Editing a nanobody against a BrnT family toxin

Our target is a BrnT family toxin from Cysteiniphilum: MFEWDEKKNKQLKQERHISFEQIVTAIENGDLLAIDDNVNHPNQSILRVRIGDYVYSVATEQRNNNLRLITAYADRKQTKRFGGDTNA

Our starting nanobody, numbered sequentially along the chain, is: QVKLQESGGGLVQPGESLTLSCAVSVRDFRRLNLGWYRQAPGKQREMVASISRKGDTVYLDSVKGRFTVSRDNTKNTVKLQMNSLKPEDTAIYYCNAIEFGGGILDPYWGQGTQVTVSS

Folding the sequences together gives this model.
Amino acid sequence: MFEWDEKKNKQLKQERHISFEQIVTAIENGDLLAIDDNVNHPNQSILRVRIGDYVYSVATEQRNNNLRLITAYADRKQTKRFGGDTNA
Amino acid sequence: QVKLQESGGGLVQPGESLTLSCAVSVRDFRRLNLGWYRQAPGKQREMVASISRKGDTVYLDSVKGRFTVSRDNTKNTVKLQMNSLKPEDTAIYYCNAIEFGGGILDPYWGQGTQVTVSS
Repeated sequence: MFEWDEKKNKQLKQERHISFEQIVTAIENGDLLAIDDNVNHPNQSILRVRIGDYVYSVATEQRNNNLRLITAYADRKQTKRFGGDTNA
Repeated sequence: QVKLQESGGGLVQPGESLTLSCAVSVRDFRRLNLGWYRQAPGKQREMVASISRKGDTVYLDSVKGRFTVSRDNTKNTVKLQMNSLKPEDTAIYYCNAIEFGGGILDPYWGQGTQVTVSS
């Protein structure tokens, strides 16, 4: 199951115009591009998720049978990595 | 519940080609997002290519035009065609599957297969 802090979700909607619901929908639709390790938080993984023109980096932590979504942001470096070269 | 087995690695010379194959043992292969990652000695593991359950593909910039990922939903396999291999491509290559069901996202990894491109 996915889980999150609803206060954080409201903050993301307000400040970044993104929601954890949108992220889950994108993952369910097959738009999860990669899972990377979080070097700053070894117990966390970073999901790279395409939404619209951007790749979002989503910090997550596995909690038993739940994947906790911690935060999300449009990631310029990851957008370039996955979305910047349509000529290949 | 998901088992992955890579094959097709080996030692080749620069400019040669290899095809990696991953056999996936799973109840519903069509629901998986699949990918290939690689890890060189002393480096972090990096995504090389992915193919979604919808068939959409994404590639690492340095392999675009040289590598092609494909899936066979009949044989439950994912393949990576690697052309024009370079010494920089030397790494252990891992098959990855991501199963999504009931709001649970489960990543699975194979044991890896070594690709060595000698100079």

Every structure and outcome here is a computed prediction, unconfirmed by experiment.

Trial 1 makes F100G/L105H/P107T in the starting design, our first reference, and the binder comes out inferior in predicted binding. All three edits lie in CDR3, and two remove hydrophobic side chains. Neither design docks reliably, so contacts cannot tell us why.

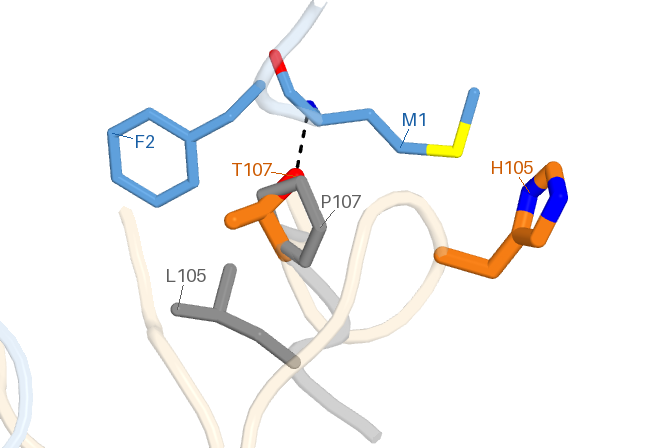
L105H/P107T near target Met1 and Phe2, with the old binder overlaid on the new pose, old side chains gray, new ones orange and target residues blue. Throughout, dashed lines are the polar contacts of just the one model drawn; only those that persist from model to model count as bonds in the text.

Trial 2 is N33D/R53L/L105Y, and as I read the prediction, it is a loss for binding. CDR1 gains an acid, CDR2 loses a positive charge and CDR3 gains a ring, but there is still no dependable complex to interpret.

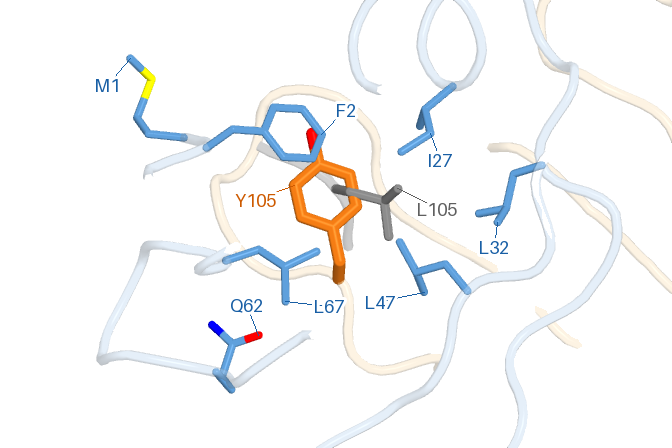
L105Y with target Phe2, Ile27, Leu32, Leu47 and Leu67.

With N33L/K54R/F100E in trial 3, modelled binding appears enhanced. A defined complex now emerges. In CDR1, the binder's Leu33 lies against the target's Leu32, Leu33 and Ala34, a hydrophobic stretch that plausibly suits leucine better than asparagine. In CDR2, Arg54 forms a salt bridge with target Asp31 and a hydrogen bond to the backbone of target Asn29. In CDR3, Glu100 rests on target Ile27. We cannot divide the credit, and all three edits enter the new reference.

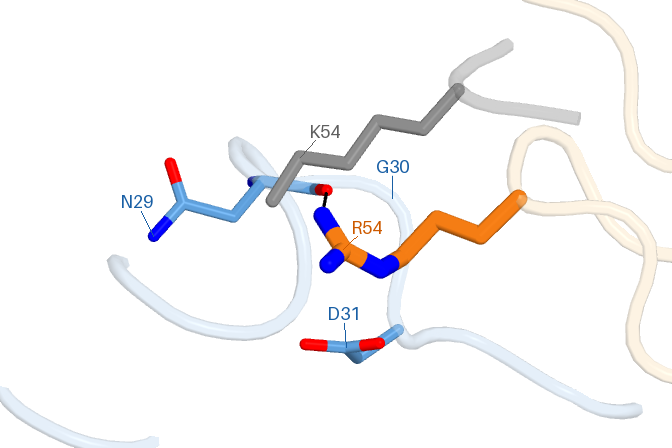
K54R with target Asn29, Gly30 and Asp31.

Trial 4, R30S/R31K/V58L, is predicted to enhance affinity greatly over the reference. The two CDR1 positions make no lasting contact before or after. In CDR2, Val58 meets target Arg81 and Phe82, while the longer leucine also reaches target Leu33 and Arg48. Better filling of that site is my likeliest explanation, though the edit is never tested alone. Nearby, binder Asp56 settles against target Arg50 and Phe82, and binder Thr57 pairs backbones with target Gly83, although binder Arg54 loses its bond to Asn29. This design becomes the reference.

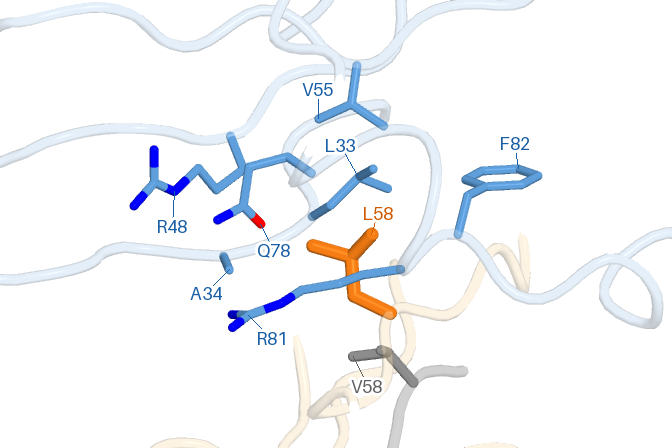
V58L with target Leu33, Arg48, Arg81 and Phe82.

Trial 5 tries S52H/R54H/G55L/D56Y in CDR2, and the prediction is a large impairment. The variant has no reliable placement. It gives up the salt bridges from binder Arg54 to target Asp31 and from binder Asp56 to target Arg50, and the added bulk may crowd the loop.

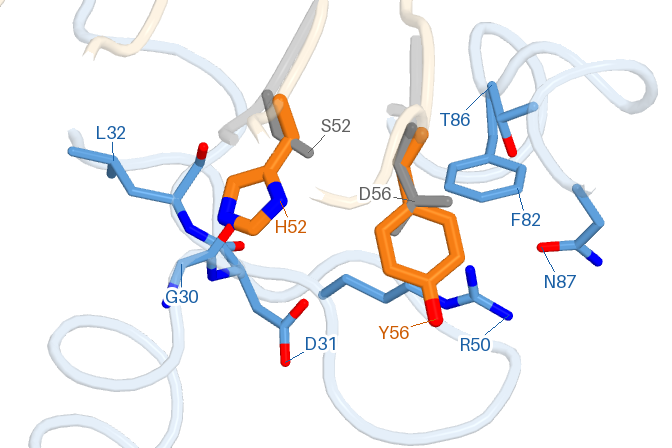
S52H/D56Y overlaid on the earlier pose, with target Gly30, Asp31, Arg50 and Phe82.

In trial 6, R53Y/Y59N/G103K is expected to make the binder far inferior to the reference. There, binder Arg53 hydrogen-bonds to the backbone of target Glu28, binder Tyr59 leans on target Gly83, and binder Gly103 grazes the target's N-terminus. The edits could disturb any of these, but the variant's position is too uncertain to say which.

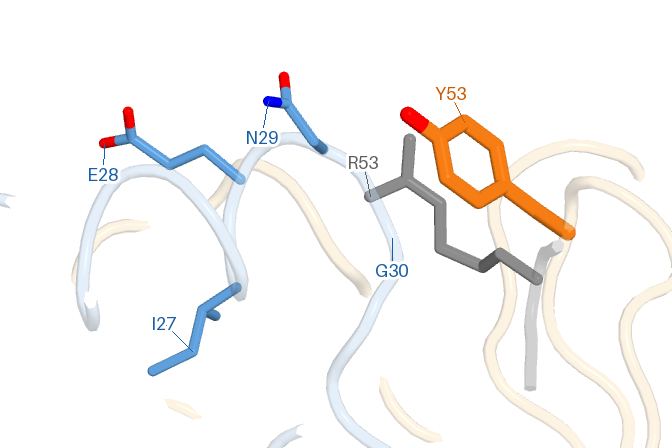
R53Y with target Ile27, Glu28, Asn29 and Gly30.

Trial 7 is L33F/I98V/I104Y/L105I, which I read as a large predicted loss for binding. In the reference, CDR3 residues Ile98 and Leu105 both press on target Ile35. The replacements stay largely hydrophobic, yet no clear docking survives, which suggests that shape matters there or at binder position 33.

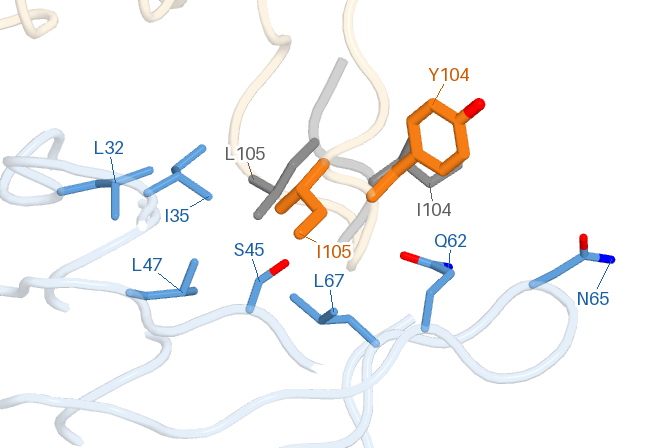
I104Y/L105I with target Ile35, Leu47, Asn65 and Leu67.

With I51V/D56G/E99R/D106E in trial 8, computed binding appears enhanced. Binder Asp56 has a salt bridge to target Arg50, but also sits near the like charge of target Asp31. Glycine gives up both and only brushes the target. Binder Ser52 now hydrogen-bonds to the backbone of target Gly30 and contacts target Leu33, while binder Arg54 gains contact with target Asn29. Perhaps less repulsion or a more flexible backbone lets CDR2 seat better. Among the other edits, Val51 just reaches target Thr86, and positions 99 and 106 make no persistent contact. All four carry forward into the new reference.

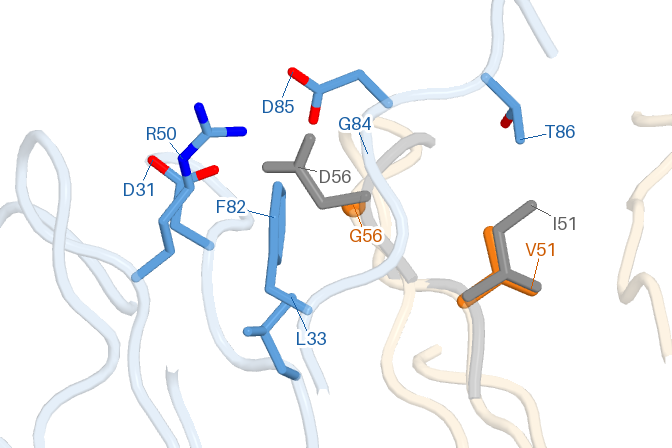
I51V/D56G with target Asp31, Arg50, Phe82 and Thr86.

Trial 9, G56R/L58V/I98V, is predicted to reduce affinity sharply against that reference. Binder Arg56 brings positive charge close to target Arg50, and binder Val58 falls short of target Leu33 and Arg48. The hydrogen bonds from binder Ser52 and Arg54 to target Gly30 also disappear. Binder Val98 still meets target Ile35, so I suspect the CDR2 edits.

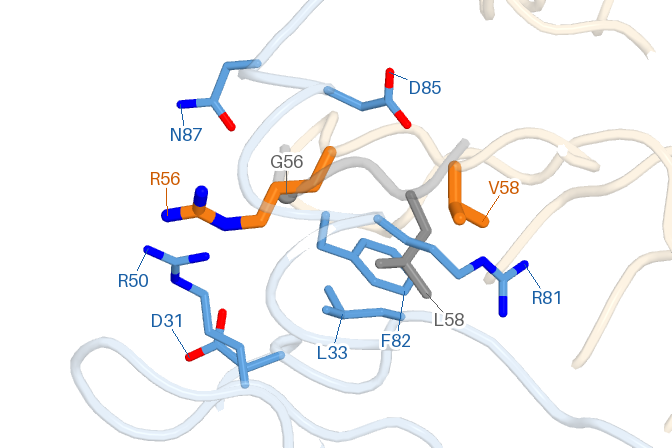
G56R/L58V with target Leu33, Arg50, Arg81 and Phe82.

For trial 10, T57Y/L58I/L105V, the forecast is a severe impairment. No trustworthy complex forms. Isoleucine and valine branch closer to the backbone than leucine, so they may fit poorly where binder Leu58 meets target Phe82 and binder Leu105 meets target Ile35.

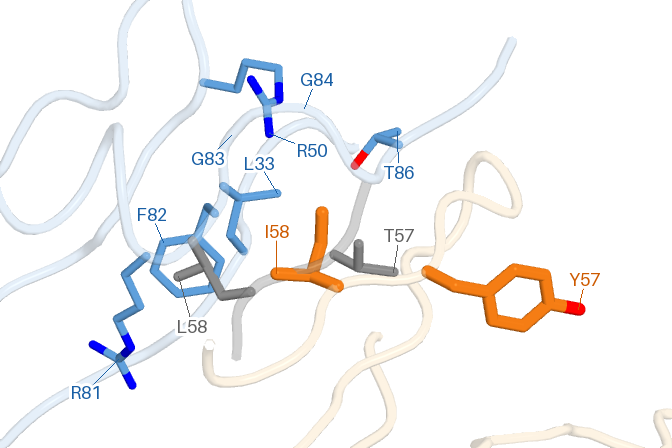
T57Y/L58I with target Leu33, Arg81, Phe82 and Gly83.

In trial 11, L33M/S52M/R54K/T57D leaves the binder far inferior to the reference in predicted binding. Every edit replaces a contacting residue, and the docking becomes uncertain. Lysine keeps the charge that binder Arg54 offers target Asp31, but methionine lacks the hydroxyl of binder Ser52, which may cost the bond to target Gly30.

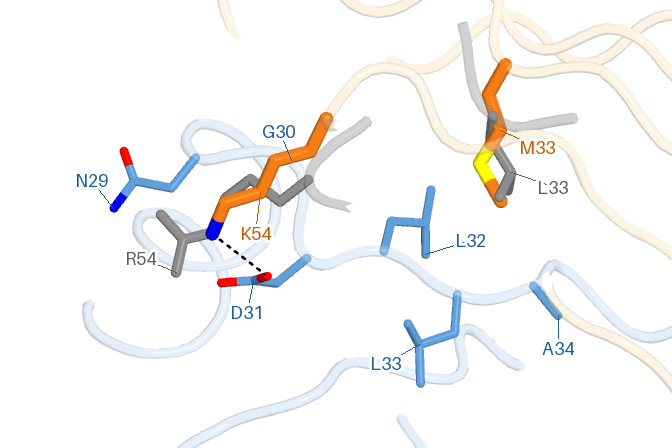
L33M/R54K with the target stretch from Asn29 to Ala34.

Trial 12 is S52I/L58S/L105D, and I take the prediction as a heavy loss for binding. Two binder leucines that cover hydrophobic target surface turn polar, while the small Ser52 turns bulky. That looks like a mismatch in both directions, though we have no dependable structure to check.

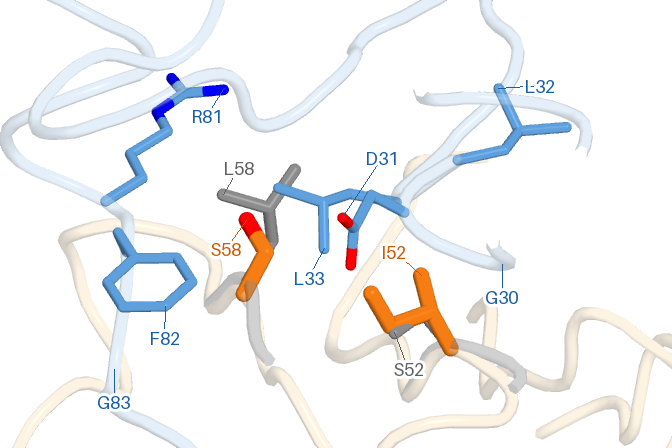
S52I/L58S overlaid on the earlier pose, with target Gly30, Leu33, Arg81 and Phe82.

With L33Y/T57I/L58F in trial 13, modelled binding appears greatly diminished. Both of these binder leucines contact the target's Leu33 in the reference. Rings may be too large for those sites, but the variant finds no convincing position, so this remains an inference.

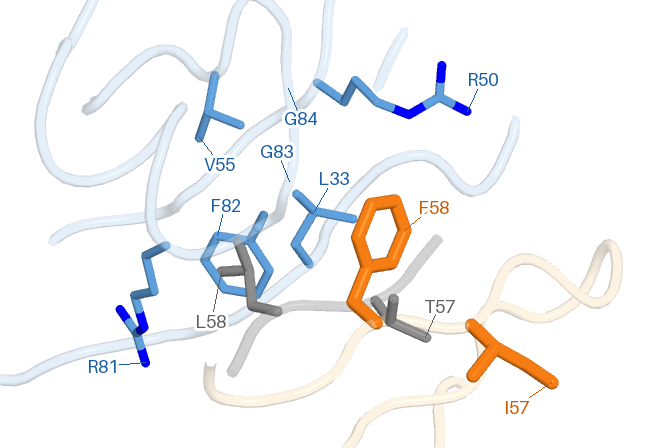
T57I/L58F with target Leu33, Arg81, Phe82 and Gly83.

Trial 14, L33G/T57Q/Y59F, is predicted to reduce affinity relative to the reference. Here the complex holds. Binder Gln57 keeps the backbone pairing with target Gly83 and Gly84, though it loses a further hydrogen bond that threonine makes to Gly84. Binder Phe59 keeps the tyrosine's contacts. Glycine at binder position 33 abandons the target's Leu32 to Ala34 patch, probably the main cost, and new contacts elsewhere do not make up the difference.

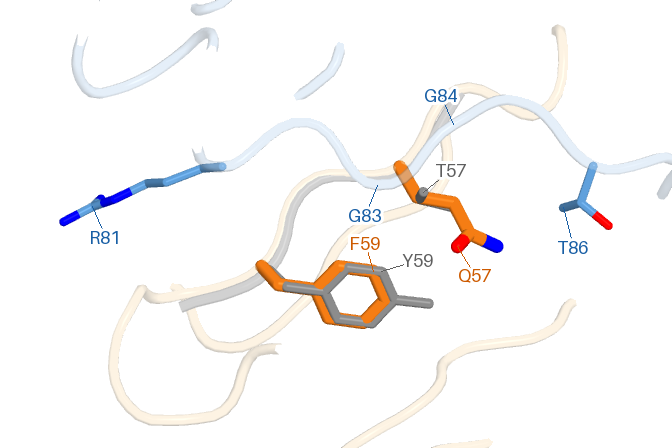
T57Q/Y59F with target Arg81, Gly83, Gly84 and Thr86.

Trial 15 brings G56S/L58V/E100F, and a large impairment is the computed result. Binder Phe100 adds contact with target Phe2, but binder Val58 again loses target Leu33 and Arg48, and the CDR2 hydrogen bonds to target Gly30 vanish. As in trial 9, replacing Gly56 while shortening Leu58 seems to unseat the binder's loop.

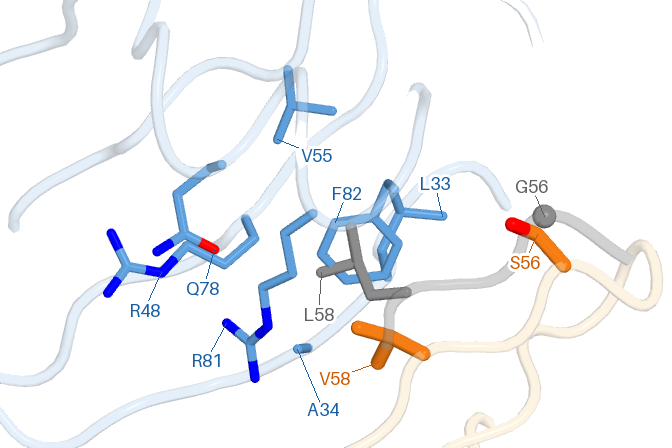
G56S/L58V with target Leu33, Arg48, Arg81 and Phe82.

In trial 16, S52R/R53K/T57D is expected to make the binder far inferior to the reference. Its placement is unresolved. Arginine may be too big for the spot binder Ser52 occupies beside target Gly30, and lysine may not reproduce the bond from binder Arg53 to the backbone of target Glu28.

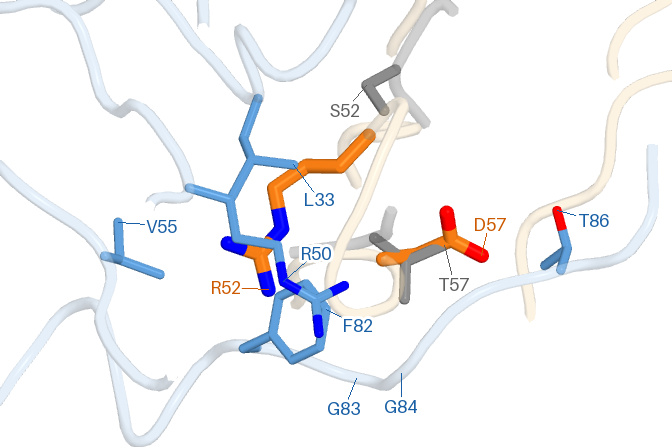
S52R/T57D overlaid on the earlier pose, with target Leu33, Arg50, Phe82 and Gly84.

Trial 17 is S50Y/G56S/L58N, which I see as a major predicted loss for binding. In the reference, Ser50 of CDR2 hydrogen-bonds to the backbone of target Leu33. Tyrosine could crowd that close approach, while asparagine puts a polar group where binder Leu58 fits. Without a reliable complex, both are conjecture.

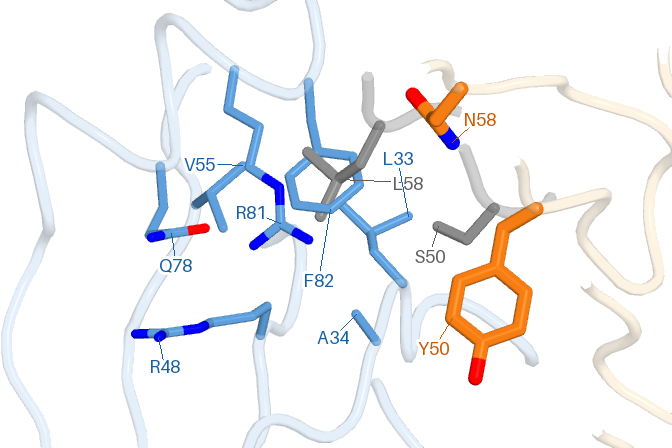
S50Y/L58N with target Leu33, Ala34, Arg48 and Phe82.

Trial 18, R53A/Y59T/I104P/L105I, is predicted to leave affinity far below the reference. CDR3 actually gains contact, with Pro104 against target Asn65 and Ile105 reaching target Leu67 as well as Ile35. In CDR2, however, Ala53 lets go of target Glu28 and Gly30, and Thr59 loses the backbone bond to target Arg81. Binder Gly55 and Thr57 also lose hydrogen bonds to the target's tail. The CDR2 losses appear to dominate.

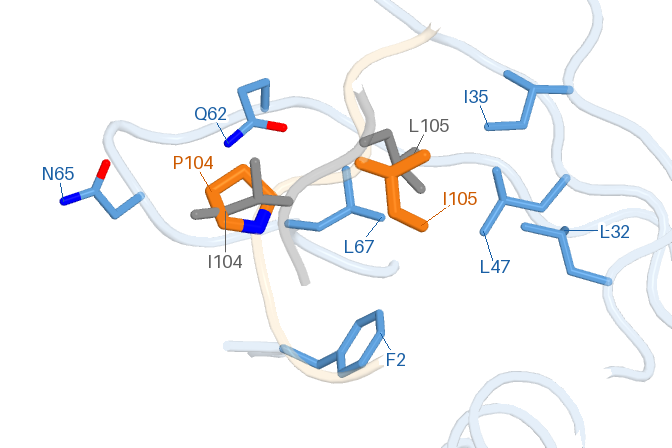
I104P/L105I with target Ile35, Leu47, Asn65 and Leu67.

The best design overall is the one from trial 8, which also carries the edits of trials 3 and 4 and is predicted to bind far better than the start: QVKLQESGGGLVQPGESLTLSCAVSVRDFSKLLLGWYRQAPGKQREMVASVSRRGGTLYLDSVKGRFTVSRDNTKNTVKLQMNSLKPEDTAIYYCNAIREGGGILEPYWGQGTQVTVSS

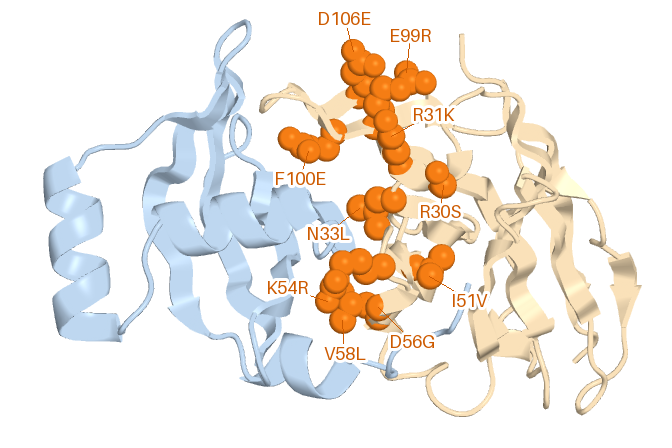
The whole final complex, with the target pale blue, the binder pale orange and side chains that differ from the start as orange spheres.

So what does this target want? The edits always come in groups, so preferences at single positions are inferences. The predictions favor an interface carried by CDR2, with extensive hydrogen bonding to the target's backbone. Small serines at binder positions 50 and 52 and arginines at 53 and 54 engage the target from Glu28 to Leu33, including the salt bridge to Asp31. Binder Gly55, Thr57 and Tyr59 pair with the target's tail from Arg81 to Thr86, supported by framework Asp61 and Lys64 around target Arg81.

The predictions also favor leucine at binder positions 33 and 58, both against the target's Leu33, and glycine at binder position 56, where either charge finds a like-charged target neighbor. CDR3 adds the aliphatic Ile98 and Leu105 on target Ile35, Glu100 on target Ile27, and a backbone bond from Gly102 to target Met1. What they disfavor in the binder is bulk at 50 or 52, rings at 33, and shorter, differently branched, aromatic or polar replacements for Leu58. They also argue against extra CDR3 contact that comes at the expense of CDR2's hydrogen bonds.